Side-chain edits in a minibinder against the UPF0235 protein DSZ28_01075

The target was the UPF0235 protein DSZ28_01075 from Gammaproteobacteria, possibly a single domain of it, and the binder was a helical protein of 89 residues. All structures and binding changes described here are the predictions of a computational model rather than experimental observations.

Target sequence: MTSLRIKVVPGASRSEIAGWLNDRLKVRVAAVPENGKANRAVEDLLSKALGISSRQVHITAGTQSPRKTVEIEGLSLLDIKNQLGANNT

Starting design: MSKVEEVKLLIDFLFEQEDKIFKKNKDKYEELLDDIMDYILEEFKLSDEQYIILQYFYKYGNEYIDSGDEKHFEKFKEFAEKLIKKLEQ

Here is the predicted structure of the unmutated complex.
């Protein structure tokens, strides 16, 4: 189980992984700014981006905050950074 | 100083420092916006209307940060004013 710190911006034109702000993954979601829809959209986006089941992705803190913590099953933080295309080239 | 007065000062600082902070260190400007969000969410018991206005303030702030576009800055300012007005109620 890996803790991933994220920042979420709801109401975007499309859902996307938008790079990093320091140690937080920036996530844009197209869902309207209603907590349940935005949080589900985040879990779905991350699971697709990481190639894992949505059941392996859980928002565990910051449900009302743009700064959230996500628990990821089955991947290390290094795996996550490598798969999400950290801007290192 | 009241909580609303503190929010007003933080937002005024954010807008006054646009040229000095944003153009020099975009990440620092983005962190300041996120800090303001967490302060408001932590210190206020928001009504549904206040929460929605806060989310649009955040949405437009992030759109301005991402684009640097003056039309997005005007929307950001517009919702900052709406937010402060609603928090005073």
């Amino acid at each position: 189980m890996t803790s991933l710190r994220i920042k979420v911006v709801p109401g975007a034109s499309r859902s996307e992984i938008a790079g990093w702000l320091n140690d937080r993954l920036k996530v844009r979601v197209a869902a309207v700014p209603e907590n349940g829809k935005a949080n589900r959209a985040v879990e779905d986006l991350l699971s697709k981006a990481l190639g894992i089941s949505s059941r392996q992705v859980h928002i565990t803190a910051g449900t009302q905050s743009p700064r959230k913590t996500v628990e990821i099953e089955g991947l290390s933080l290094l795996d996550i950074k490598n798969q999400l295309g950290a801007n290192n080239t | 100083m009241s909580k609303v007065e503190e929010v007003k000062l933080l937002i005024d600082f954010l807008f006054e420092q646009e040229d000095k902070i944003f153009k020099k260190n975009k990440d620092k400007y983005e962190e300041l916006l996120d800090d303001i969000m967490d302060y408001i969410l932590e210190e206020f018991k928001l009504s549904d209307e206040q929460y929605i206005i806060l989310q649009y303030f955040y949405k437009y702030g992030n759109e301005y940060i991402d684009s640097g576009d003056e039309k997005h800055f005007e929307k950001f300012k517009e919702f900052a004013e709406k937010l402060i007005k609603k928090l005073e109620q």

The starting design met the target with its second and third helices. On helix 2, D27, E30 and E31 lay against target L21, while E30 and D34 formed salt bridges to target K7, with E30 also reaching K26. Binder D35 and D38 paired with target R67, and binder M37 rested on target P66. On helix 3, Q55, Y58 and K59 lay against target P33, V9 and G11, respectively. Binder N62 hydrogen-bonded to target K7, and binder D66 paired with target R28. Edits always refer to binder positions, and each mutant was built on and compared with the current lead, the best design up to that point.

(1) The edits D27S and D38L were predicted to weaken binding greatly. D27 had rested on target L21, and D38 had hydrogen-bonded to target S65 and paired with R67. Leucine can make neither polar interaction, a plausible cause, but the mutant could not be placed reliably and the two effects could not be separated.

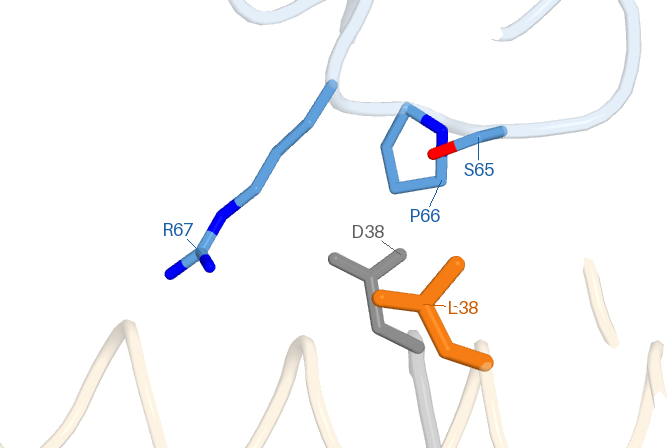
The D38L edit beside target S65, P66 and R67, with the old side chain in gray, the new one in orange and target residues in blue. Each close-up shows one of several predicted models, with close polar atoms joined by dashes; only those that persist from model to model count as bonds in the text.

(2) With L41K and D66E, the modelled interface deteriorated sharply, leaving no dependable binding arrangement. L41 had only grazed target Q64, S65 and P66, while binder D66 had paired with target R28. Lysine may have been repelled by nearby target R67, although the longer acid at position 66 could also have contributed.

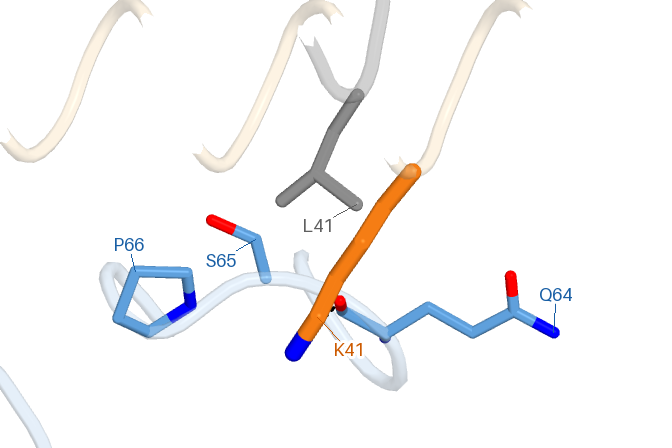
The L41K edit near target Q64, S65 and P66.

(3) The mutant carrying E30D and N62D was expected to be a stronger binder and became the current lead. The shorter D30 kept the salt bridges to target K7 and K26 but gave up close contact with K7 and L21. D62 stayed against target V9 and exchanged a hydrogen bond to K7 for salt bridges to K26 and R28. Binder Y58 now hydrogen-bonded to K7 and Y51 reached target Q64, while E31 lost its contacts with target L21 and N22. Added negative charge beside basic strand residues was a likely benefit, though neither edit was tested alone.

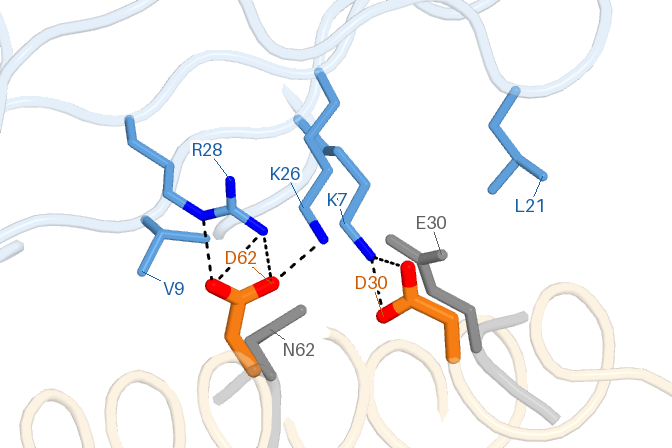
The E30D and N62D edits among target K7, V9, L21, K26 and R28.

(4) On its own, D38E was predicted to destabilize the complex. Glutamate preserved the hydrogen bond to target S65 but lay against R67 without the former salt bridge, and a backbone hydrogen bond between binder D34 and R67 disappeared. In this setting, the extra methylene seemed to misalign the charged group.

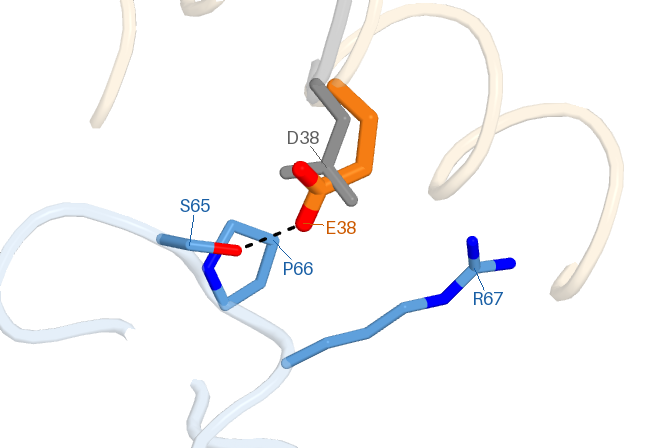
The D38E edit with target S65, P66 and R67.

(5) K59Q was predicted to weaken binding. Lysine had lain against target G11, whereas glutamine merely brushed V9, P10 and G11, and binder Y56 lost contact with target P33. The shorter, neutral side chain apparently covered this edge of the site less well.

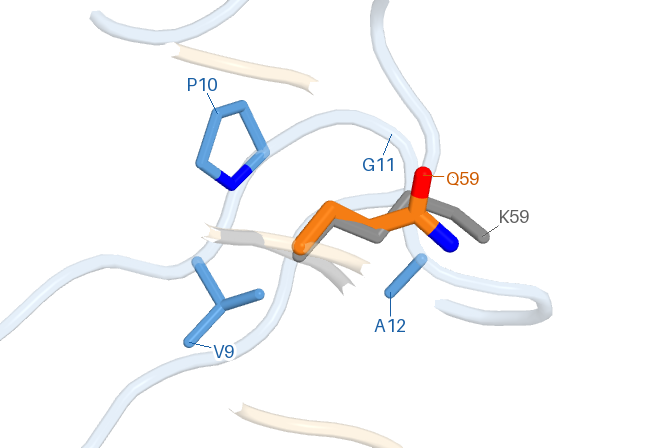
The K59Q edit beside target V9, P10, G11 and A12.

(6) Combining D38F with D62N gave a mutant expected to be a much weaker binder, and its position on the target was uncertain. The edits removed the acid that paired with target R67 and the acid that paired with K26 and R28. Since the starting design had accommodated N62, phenylalanine was the more suspect change, but this remained an inference.

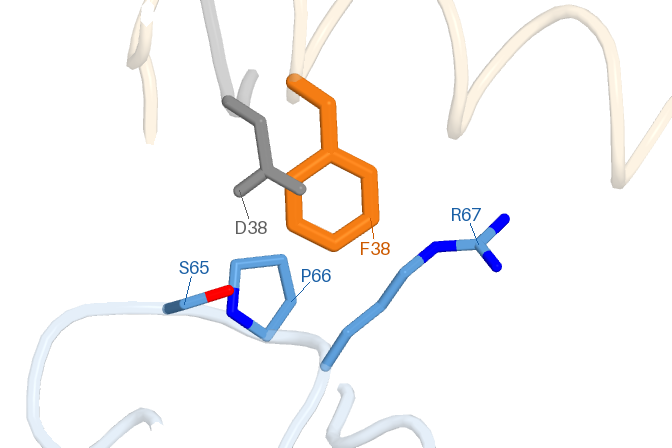
The D38F edit next to target S65, P66 and R67.

(7) When D34F, D38E, L41I and S47T were introduced together, the modelled interface improved, and this mutant became the current lead. F34 replaced polar bonds to target K7 and R67 with contact against K7, R24 and R67, long basic side chains that can lie well along an aromatic ring. E38 gave up the hydrogen bond to target S65 but paired with both R24 and R67. Position 41 shifted from S65 to R67, while loop position 47 made no lasting target contact with either side chain.

Elsewhere, binder E42 gained a salt bridge to R67 as D35 lost one, and binder D30 and E31 settled against target L21. Hydrogen bonds from binder Y51 to the target Q64 backbone and from Y58 to K7 were lost. No single edit could be credited, but the contrast with mutant 4 suggested that the value of E38 depended on its neighbours.

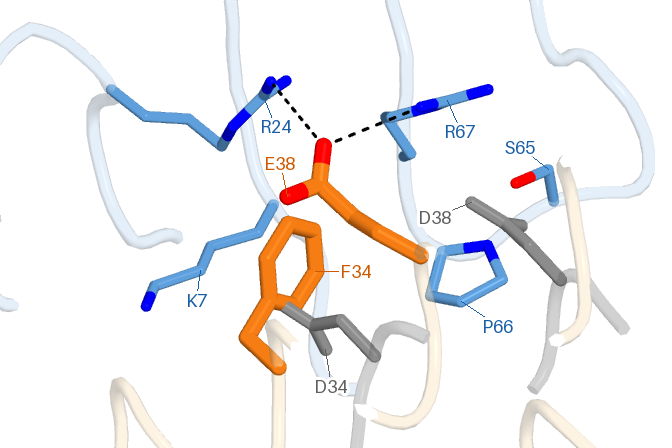
The D34F and D38E edits with target K7, R24, S65, P66 and R67.

(8) E63K was predicted to destabilize the complex severely, and no reliable placement was found. Glutamate had scarcely reached target G11, so direct contacts did not explain the result. Reversing a charge near a target surface rich in lysine and arginine may have introduced longer-range repulsion.

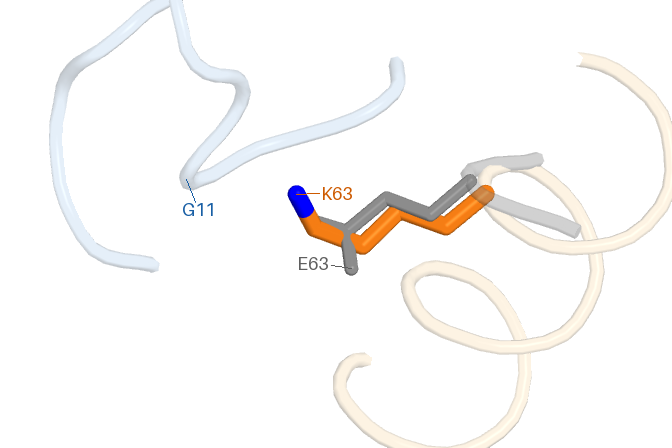
The E63K edit near target G11.

(9) The edits D27Y, E31F, D48P and L54F produced a large deterioration in the modelled interface. D27 and E31 had rested on target L21 and L54 on target P66, while D48 had lain at the fringe near target Q64. The aromatic rings might have crowded these contacts, or proline might have disturbed helix 3, but without a trustworthy model of the complex the cause was unresolved.

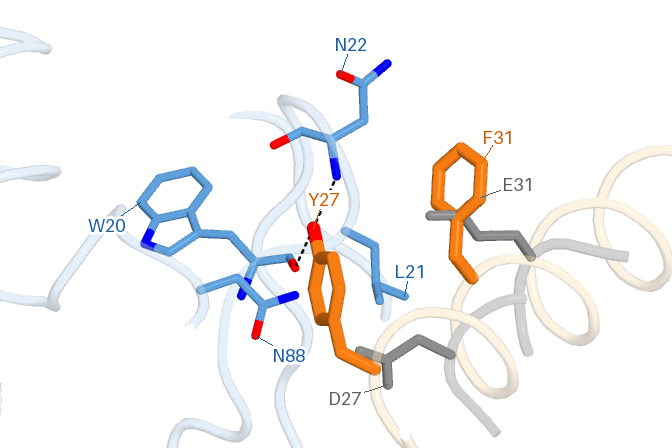
The D27Y and E31F edits near target W20, L21, N22 and N88.

(10) I52M together with K59I was predicted to weaken binding substantially, leaving the binder's placement in doubt. I52 had lain against target P33 and E34. In the current lead, K59 both covered target G11 and hydrogen-bonded to its backbone, a bond that an isoleucine side chain cannot supply. The contribution of methionine was unknown.

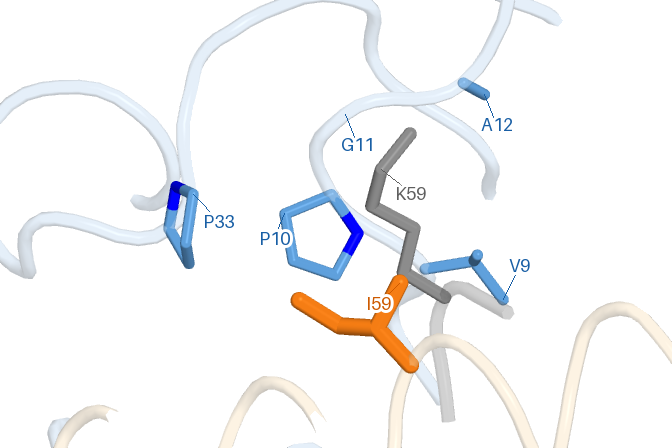
The K59I edit with target V9, P10, G11, A12 and P33.

(11) The mutant with D27E, Y58M, D62E and E63L was expected to be a far weaker binder and had no well-defined position on the target. Y58 had spanned target strand residues K7, V8 and V9, a broad contact that methionine might not reproduce. The acids beside target L21 (position 27) and K26 and R28 (position 62) were both lengthened, and the charge near G11 (position 63) was removed. Any of these could have mattered.

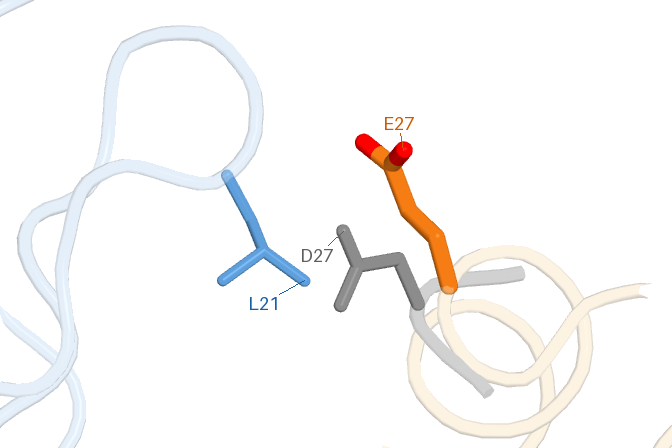
The D27E edit beside target L21, with the mutant laid onto the earlier design's pose.

(12) K59I alone was predicted to destabilize the complex greatly, again with no convincing placement. This edit was therefore sufficient for a loss like that of mutant 10. Taken with K59Q, it suggested that lysine's reach and charged tip suited the backbone at target G11 better than a shorter, uncharged side chain, whether polar or hydrophobic.

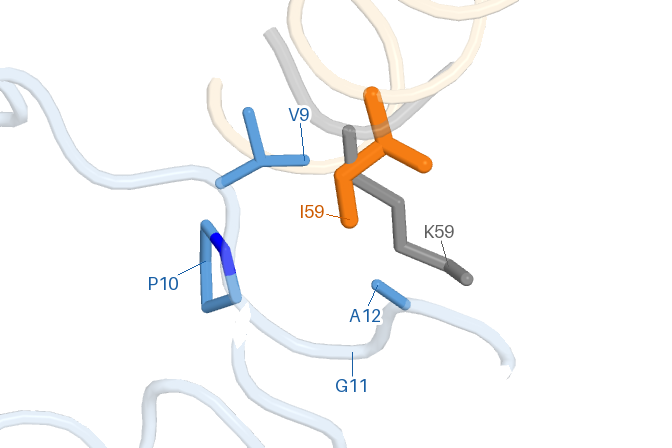
The K59I edit beside target V9, P10, G11 and A12.

(13) D66V was predicted to strengthen binding, and the mutant became the current lead. Aspartate had formed salt bridges to target R14 and R28, whereas valine only skimmed R28. Binder Q55 gained contact with target P66. The contacts did not readily explain the gain, though the lost bridges may have been worth little, with binder D62 already pairing with R28.

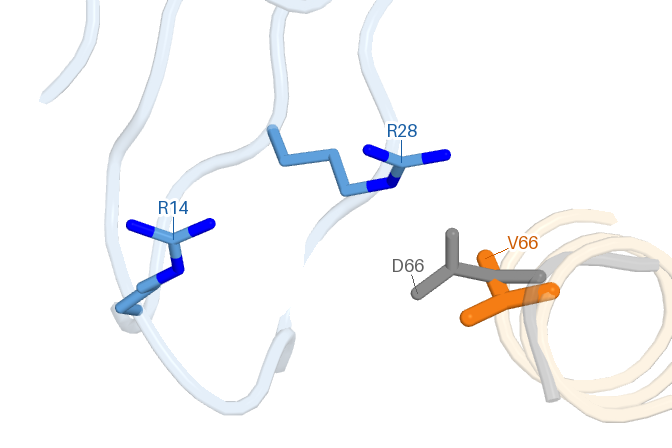
The D66V edit with target R14 and R28.

(14) With D27K, F34Y, E38D and D48Y, the modelled interface deteriorated markedly. K27 still lay against target L21, Y34 kept the ring's contacts and added a hydrogen bond to target R24, and Y48, replacing a marginal contact with Q64, bonded to the target N35 backbone. However, D38 paired only with R67, losing its close fit against that residue and the bridge to R24. Binder D30, M37 and D62 also lost close contact with target K26, P66 and R28, respectively. The new hydrogen bonds apparently could not offset a looser fit and reduced negative charge.

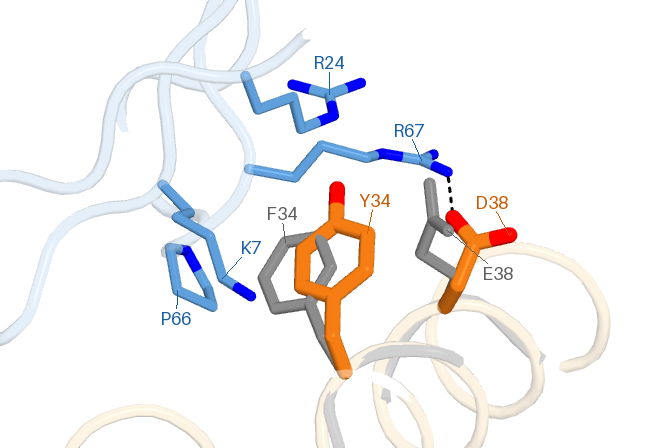
The F34Y and E38D edits with target K7, R24, P66 and R67.

(15) K59I, now made in the V66 background, was again predicted to weaken binding greatly. Lysine had lain along target P10 and G11 and bonded to the G11 backbone. As before, the mutant could not be positioned with confidence, consistent with a continuing need for this interaction.

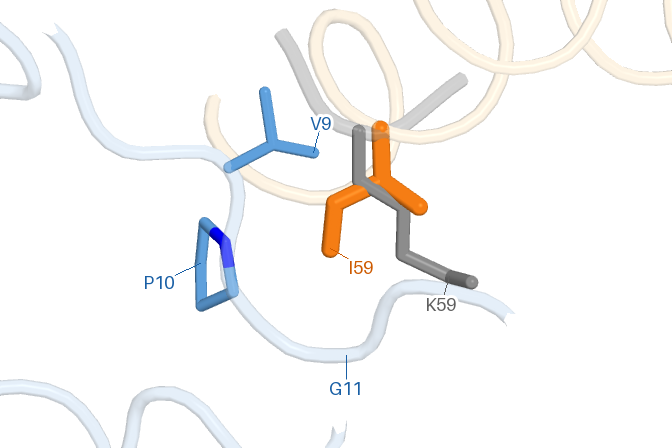
The K59I edit alongside target V9, P10 and G11.

(16) Repeating E63K on the current lead gave a mutant expected to be a much weaker binder, with no credible arrangement on the target. E63 still had only slight contact with target G11, so an electrostatic explanation remained plausible but unproven.

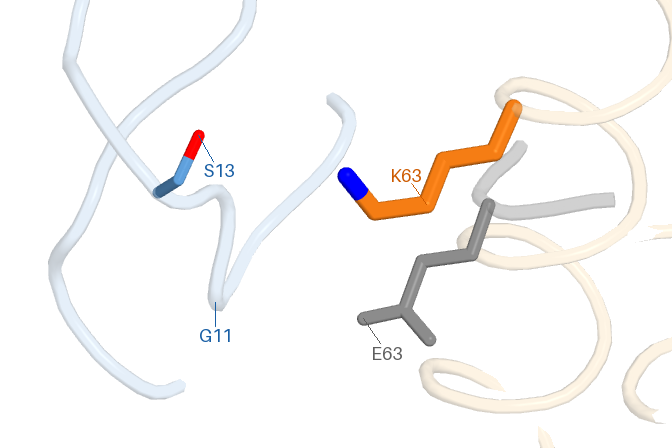
The E63K edit near target G11 and S13.

The best design overall was mutant 13, which carried E30D, D34F, D38E, L41I, S47T, N62D and D66V. Its interface was modelled with confidence, and it was expected to be a far stronger binder than the starting design.

Final design: MSKVEEVKLLIDFLFEQEDKIFKKNKDKYDELLFDIMEYIIEEFKLTDEQYIILQYFYKYGDEYIVSGDEKHFEKFKEFAEKLIKKLEQ

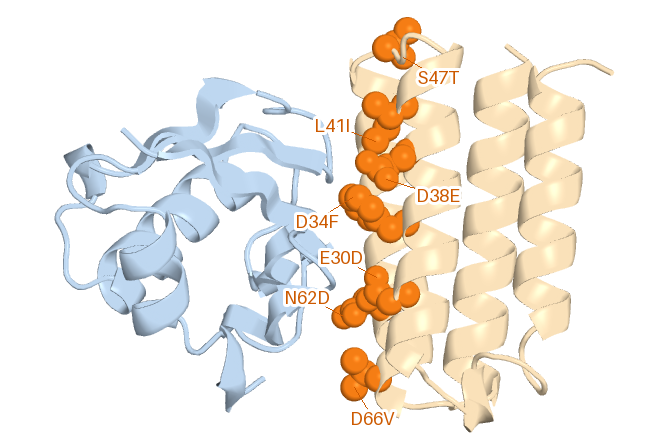
The whole final complex, with the target in pale blue, the binder in pale orange and side chains that differ from the start as orange spheres.

Taken together, the predictions favored a binder that met the target's basic strands with well-placed acids and close packing. Aspartates at binder positions 30 and 62 served target K7, K26 and R28. Around target R24 and R67, the favored combination was phenylalanine at 34, glutamate at 38, isoleucine at 41 and glutamate at 42, with the longer acid at 38 favored only alongside other edits. Binder Y58 covered target K7 to V9, and lysine at 59 reached the G11 backbone. The rest of the interface came from binder D27 and E31 against target L21, binder I52, Q55 and Y56 against the target P33 loop, and binder M37, Y51 and L54 along target Q64 to P66.

The clearest things to avoid were replacing K59 with glutamine or isoleucine and putting lysine at 63. Hydrophobic residues at 38, lysine at 27 or 41, and aromatic rings at 27, 31 and 54 appeared only in disfavored combinations, so the evidence against each was weaker. Nor did the predictions favor every possible salt bridge: at binder position 66, valine was preferred to an aspartate that paired with target arginines.